Biochemist: A tyrosine stands out on one helix of this site, among acidic and aliphatic neighbours. The target is a plasmid stabilization protein from Flavobacteriales: MGYKLQISEAADSDITHAIAYYEHIRKGLSIDFELCLEEGYADILRTPLGYQYRYEEVRVKFIRRFPFGIHYLVEGTDIYVLSVFHTSQNPKKWTNRLSSE

The binder is a nanobody, numbered sequentially along its chain, and starts as: QVQLVESGGGSVQAGGSLRLSCAASGQIIDRDPFGWFRQAPGKEREGVAALTDSLGIIYYADSVKGRFTVSLDNAKNTVYLQMNSLKPEDTALYYCAARKGRFGRFRSPESYEYWGQGTQVTVSA

Here is the predicted structure of the unmutated complex.
Amino acid sequence: MGYKLQISEAADSDITHAIAYYEHIRKGLSIDFELCLEEGYADILRTPLGYQYRYEEVRVKFIRRFPFGIHYLVEGTDIYVLSVFHTSQNPKKWTNRLSSE
Amino acid sequence: QVQLVESGGGSVQAGGSLRLSCAASGQIIDRDPFGWFRQAPGKEREGVAALTDSLGIIYYADSVKGRFTVSLDNAKNTVYLQMNSLKPEDTALYYCAARKGRFGRFRSPESYEYWGQGTQVTVSA
């Protein structure tokens, strides 16, 4: 039985802001970020329960090269991506994202 | 060149259901994102739902989550949007969109390269 990964609206916004930031820094850097993010999603889909439990029921997969973590929940065969945060961000700042997933 | 053709729009009373179809042709590979967008009069085009087939990655806007379902039939190269529990605020011109290679910006219309002509959905109170 395969897993499905759903990107929340809030997480898509996080990604959009990160992409805009890296595109401003250097032409093409945002593409590298997207590729590393894609690898992170694939890793989560392969081993959804294999990454560390950080707070509440939320797990975090850190992506390569860039200081970002994918924050997600697993419910049955569904994976809900709640945020894509810079590693220095405080996860409690976003706890309201947990209330309806 | 990629061509996208939407169908399945129409008028329905609130609480009803519609199923939109988006037939794709041309050079789209199975990991490219497909997205559904909508535009109400006087509003900006907004992302509604999206998926990538090869990885099973899905996006839904908060306003439609739990009511709409996006899916792909690879054999027919067709993306569907099943819309249940429709509300008057879902009234809009609905567009199918596609882009190549990258899937990190599902709701941003400027990141999509190919667009259909749109199909009208009207939900009456």

How do they meet?

Structural biologist: All the structures and outcomes here are model predictions, plausible but untested by experiment. CDR2 pairs backbones with the target's strand at L5 and I7, and binder I57 reaches that tyrosine, Y41. CDR3 lies against helices carrying target E9, D12, E34 and E38. This is our working design.

Biochemist: What do G101S, R102L and F106Y do in CDR3?

Structural biologist: G101 grazes target E38, R102 lies against I31 and forms a salt bridge with E34, and F106 contacts I7 and D12. The mutant is far inferior by the score. No reliable pose emerges; losing a positive charge beside an acidic helix may contribute.

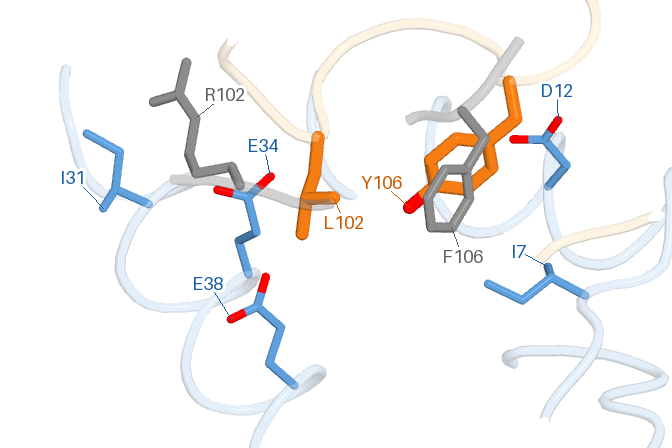
R102L and F106Y near target I7, D12 and E34, with old side chains gray, new ones orange and target residues blue. Here and below, any dashes link polar atoms that lie close in one sampled model; the text counts only contacts that most of the models share.

Biochemist: And L55M, R102F and F103S?

Structural biologist: L55 rests on target E38, F103 on E38 and Y41, and R102 pairs with E34. By the score, this is far inferior. F102 takes over the packing on E38 and Y41, and S103 hydrogen-bonds to E34. However, the salt bridges to E34 and E9 disappear, possibly explaining the drop.

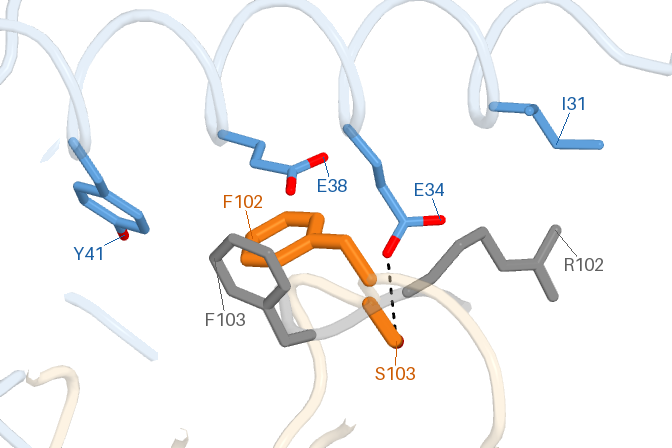
R102F and F103S beside target E34, E38 and Y41.

Biochemist: How about I58R, G104D and F106Y?

Structural biologist: I58 pairs with the target strand, G104 skims the helices, and F106 touches I7 and D12. The result is inferior by the score. R58 lands near target K4, and D104 near E34 and E38, so like charges probably repel in both places.

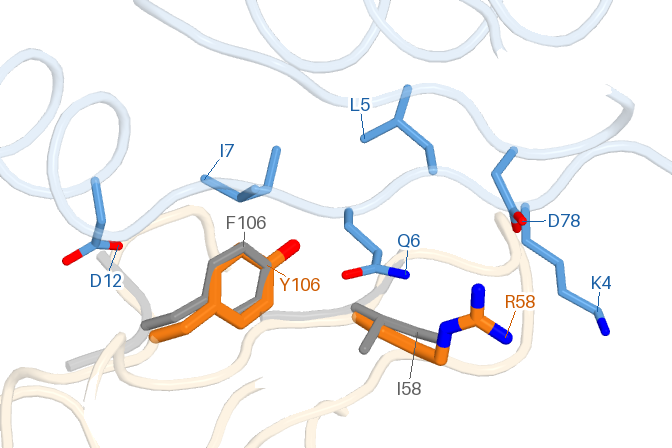
I58R and F106Y with target K4, L5, I7 and D12.

Biochemist: Suppose we take R99V with R102L.

Structural biologist: R99 brushes target E34, while R102 forms a salt bridge with it. The score marks this mutant inferior. V99 makes no lasting contact and L102 hardly reaches the helix. Both positive charges near E34 are gone, a likely cost.

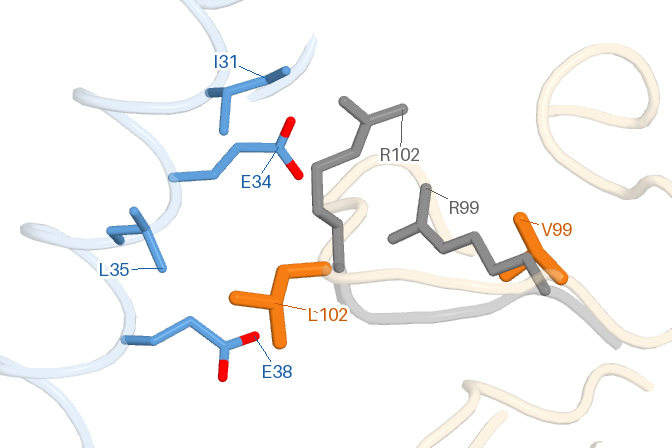
R99V and R102L near target E34, L35 and E38.

Biochemist: What of G56I and I57V in CDR2?

Structural biologist: G56 hydrogen-bonds to the backbone of target L5, and I57 nestles against L5, I7 and Y41. This pair is far inferior by the score, with no dependable pose. Branched bulk at 56 might disturb the pairing, or valine might underfill the hydrophobic patch.

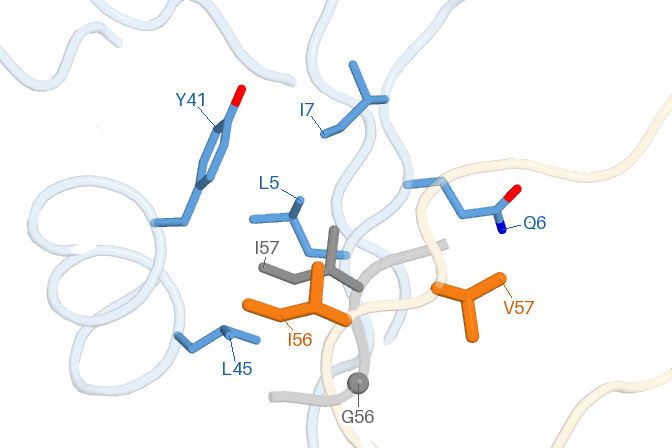
G56I and I57V by target L5, I7 and Y41.

Biochemist: And L55I, I57L and I58G?

Structural biologist: L55 touches target E38, I57 covers that patch, and I58 pairs with the strand. The mutant comes out inferior by the score. G58 preserves the backbone bonds, but I55 leaves E38 and L57 keeps only L5, suggesting that shape matters as well as hydrophobicity.

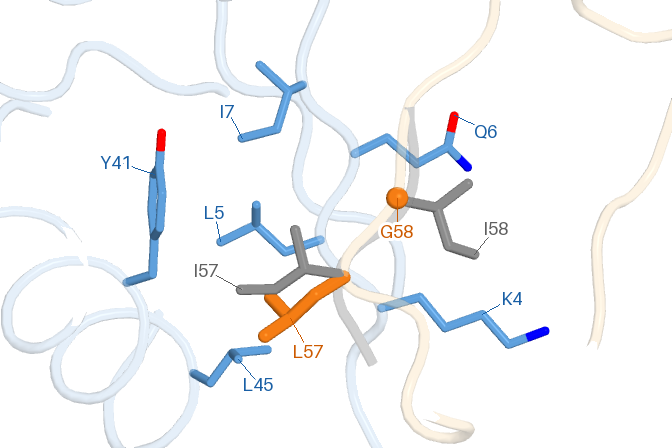
I57L and I58G with target L5, I7 and Y41.

Biochemist: What happens with L55F, Y59E and G101A?

Structural biologist: L55 and, faintly, G101 meet target E38, while Y59 lies over S8, E9 and D12. By the score, it is inferior. The nanobody adopts a different pose, with F55 out of steady contact and E59 hydrogen-bonding to target Y80. E59 also sits near E9, probably an unfavorable pairing.

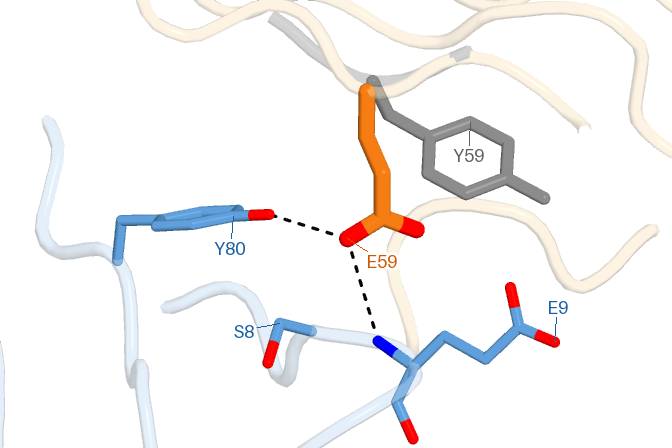
Y59E near target S8, E9 and Y80, with the old binder laid onto the new pose.

Biochemist: F103Y and F106Y just add hydroxyls. Does that matter?

Structural biologist: F103 contacts target E38 and Y41, and F106 contacts I7 and D12. The tyrosine version is inferior by the score. Y106 keeps its partners, but Y103 loses Y41, and neither hydroxyl appears to earn a new bond.

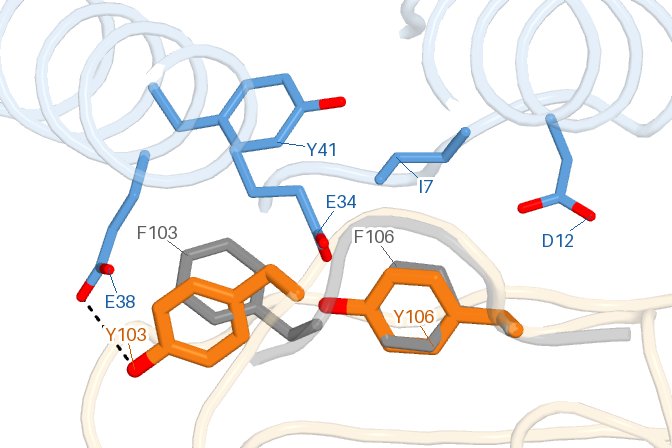
F103Y and F106Y against target I7, D12, E38 and Y41.

Biochemist: Consider G56P, I57D and F103Y.

Structural biologist: G56 bonds to target L5, I57 fills the hydrophobic patch, and F103 touches E38 and Y41. The score rates this far inferior, and the pose is uncertain. Proline lacks a backbone NH and aspartate brings charge to a greasy surface; either could upset the pairing.

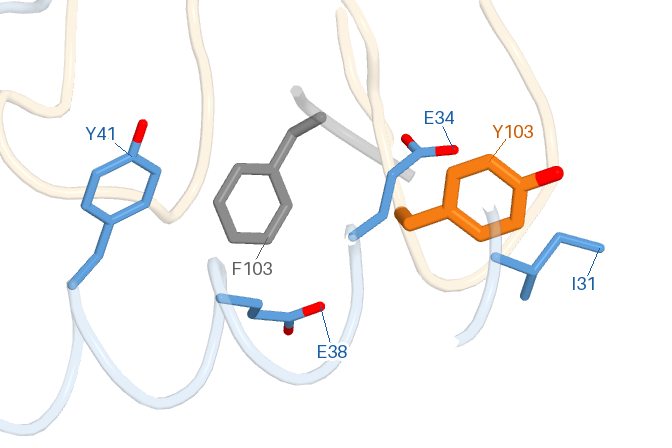
F103Y near target E38 and Y41, with the mutant laid onto the earlier pose.

Biochemist: What about Y59K, F106Q and R107K?

Structural biologist: All three original residues touch target D12; F106 also covers I7, and R107 forms salt bridges with E9 and D12. Far inferior by the score, this mutant has no convincing placement. Perhaps added positive charge cannot replace the packing of two aromatic rings.

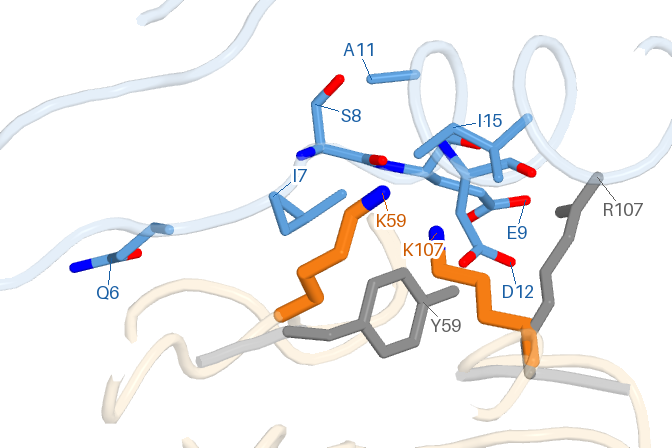
Y59K and R107K near target E9 and D12, with the mutant laid onto the earlier pose.

Biochemist: And R102K, F103Y and R107L?

Structural biologist: R102 pairs with target E34, F103 meets E38 and Y41, and R107 pairs with E9 and D12. The combination is far inferior by the score. Without a trustworthy pose the cause is unclear, though leucine offers those acids no polar partner.

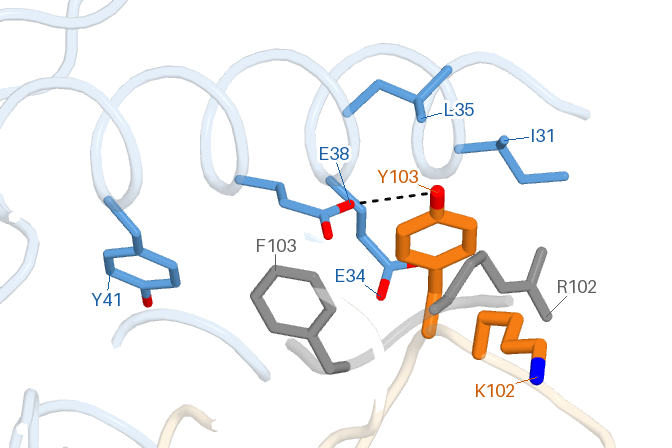
R102K and F103Y beside target E34, E38 and Y41.

Biochemist: How do L55S, G56S and G104T fare?

Structural biologist: L55 rests on target E38, G56 bonds to L5, and G104 only skims the helices. This mutant is superior by the score and becomes the working design. S55 gains a backbone hydrogen bond with K4, S56 keeps L5, and T104 settles against L37 and E38. Threonine may fill space that glycine leaves empty, but the credit is shared.

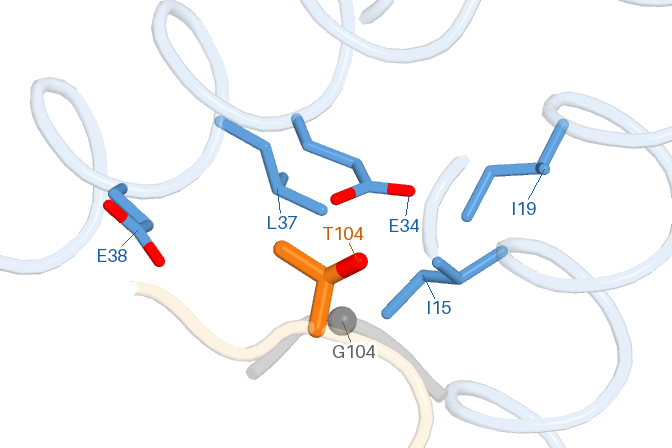
G104T among target I15, I19, E34, L37 and E38.

Biochemist: From there, S56G, I57M and F106G?

Structural biologist: S56 bonds to target L5, I57 contacts L5, I7, Y41 and now L45, and F106 touches I7 and D12. By the score, the mutant is far inferior, and no firm pose is found. Glycine at 56 works in the starting design, so I suspect the altered packing around I7.

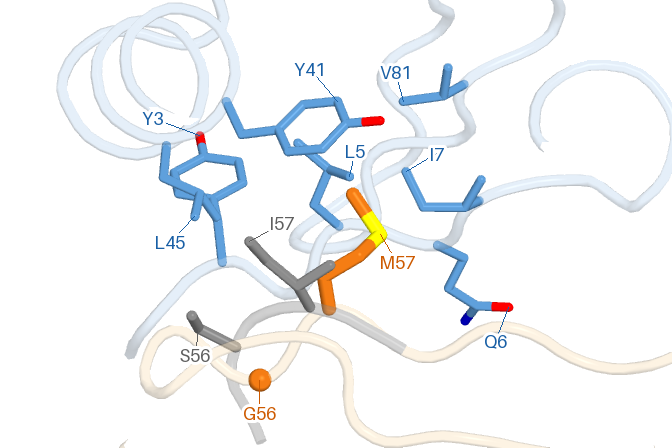
S56G and I57M near target L5, I7 and Y41, with the mutant laid onto the earlier pose.

Biochemist: What about Y59E with F106Y?

Structural biologist: Y59 spans target I7, S8, E9 and D12, and F106 shares I7 and D12. This proves far inferior by the score. The placement is unreliable, plausibly because glutamate replaces a ring beside two acids.

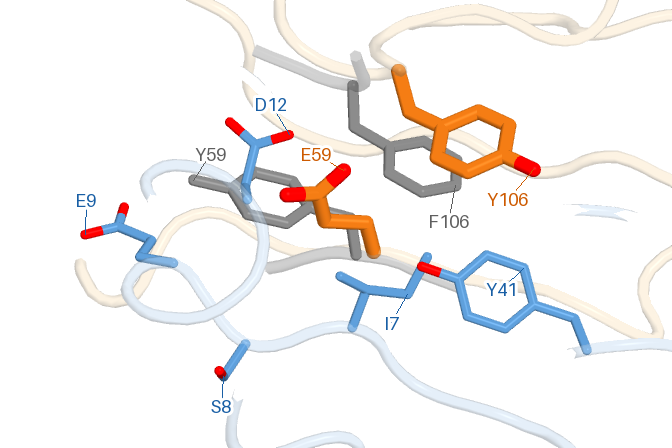
Y59E and F106Y near target I7, E9 and D12.

Biochemist: And F103W with R107S?

Structural biologist: F103 now makes a backbone hydrogen bond with target E38, and R107 forms salt bridges with E9 and D12. The two designs are about level by the score, so neither substitution is kept. W103 scarcely meets E38, while S107 hydrogen-bonds to D12, perhaps compensating for the lost bridges.

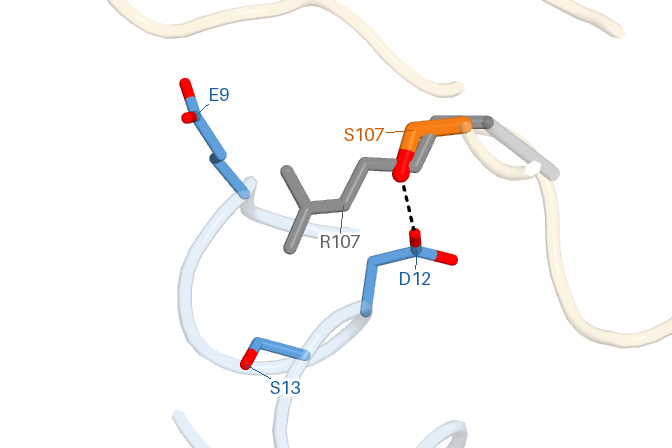
R107S beside target E9, D12 and S13.

Biochemist: What if R107S comes with I58V?

Structural biologist: I58 pairs with target L5 and I7, and R107 still has its salt bridges. Superior by the score, this becomes the working design. V58 keeps the pairing and adds packing on K4 and Q6, and S107 bonds to D12, although S55 loses its bond to K4. Valine suits strands, which may help, but neither substitution appears alone.

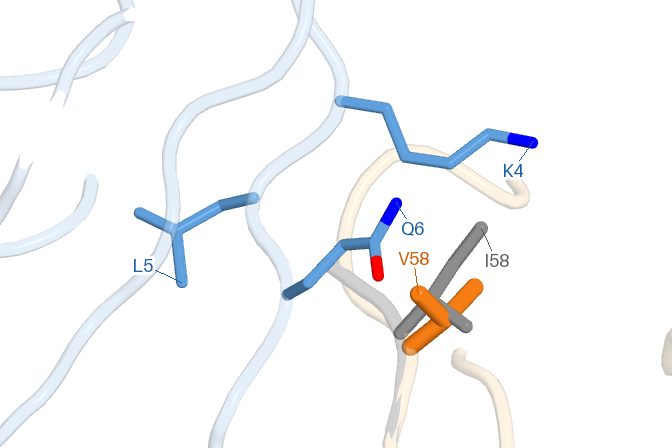
I58V against target K4, L5 and Q6.

Biochemist: How about P33I, T52N and F103S?

Structural biologist: P33 in CDR1 and T52 in CDR2 have no stable target contact, while F103 packs against E38 and makes a backbone bond with it. The score finds this superior, and all three enter the working design. S103 adds a hydrogen bond to E38, R102 gains packing there, and T104 gains I19 and E34. Serine may let the loop settle, though it also appears in an earlier, far inferior mutant, so context seems to matter. I33 and N52 stay off the target, and contacts cannot explain their part.

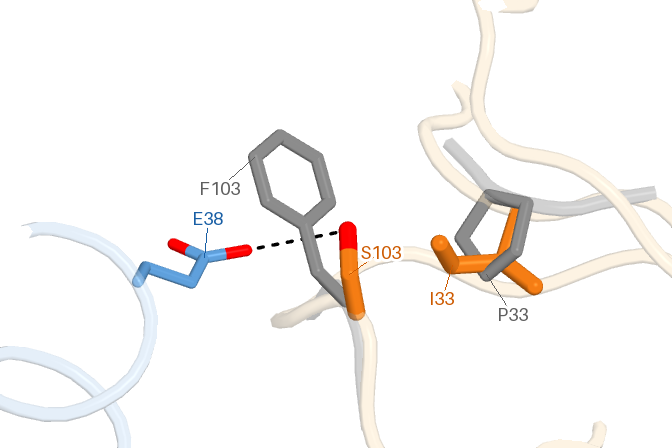
P33I and F103S, with target E38.

Biochemist: And V58Q with R102Y?

Structural biologist: V58 pairs with the strand and touches target K4 and Q6; R102 lies along E34, L35 and E38, its salt bridge now with E38. The mutant is roughly equal by the score, so the working design stands. Q58 retains the backbone bonds and Y102 the packing, suggesting the bridge is dispensable here.

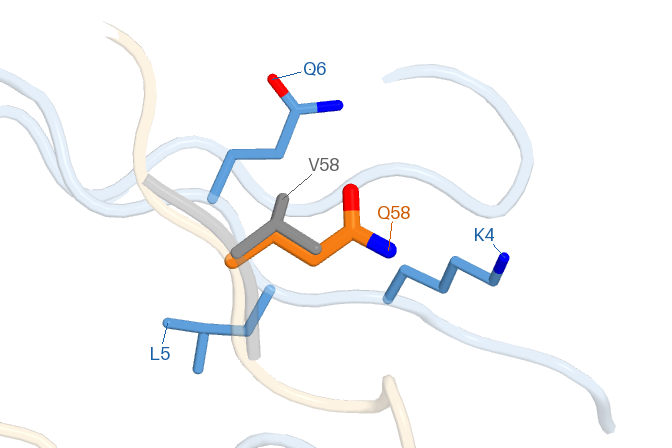
V58Q beside target K4, L5 and Q6.

Biochemist: Which design is best overall?

Structural biologist: The one carrying P33I, T52N, L55S, G56S, I58V, F103S, G104T and R107S. It is far superior to the start by the score, with a confidently predicted interface: QVQLVESGGGSVQAGGSLRLSCAASGQIIDRDIFGWFRQAPGKEREGVAALNDSSSIVYYADSVKGRFTVSLDNAKNTVYLQMNSLKPEDTALYYCAARKGRSTRFSSPESYEYWGQGTQVTVSA

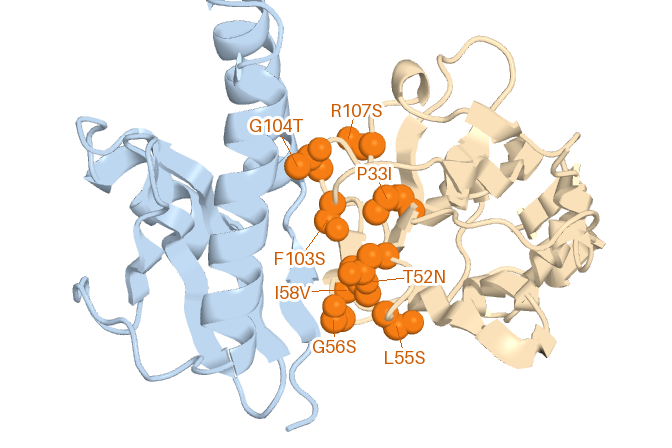
The final complex, with the target pale blue, the binder pale orange and side chains that differ from the start as orange spheres.

Biochemist: So what does this target want?

Structural biologist: The predictions favor backbone pairing from binder 56 and 58 to target L5 and I7, with a small residue at 56 and valine among the options at 58. They favor keeping binder I57 against target L5, I7 and Y41, Y59 over S8, E9 and D12, and F106 on I7.

On the helices, they favor small hydroxyl side chains facing acids: binder S103 to target E38, T104 to E34 and S107 to D12. Position 102 seems to suit a side chain large enough to lie along E34, L35 and E38, such as arginine or tyrosine.

They disfavor acids at binder 57, 59 and 104, arginine at 58 near target K4, proline or isoleucine at 56, and replacing I57 or F106. Since these substitutions all come in groups, each preference remains an inference.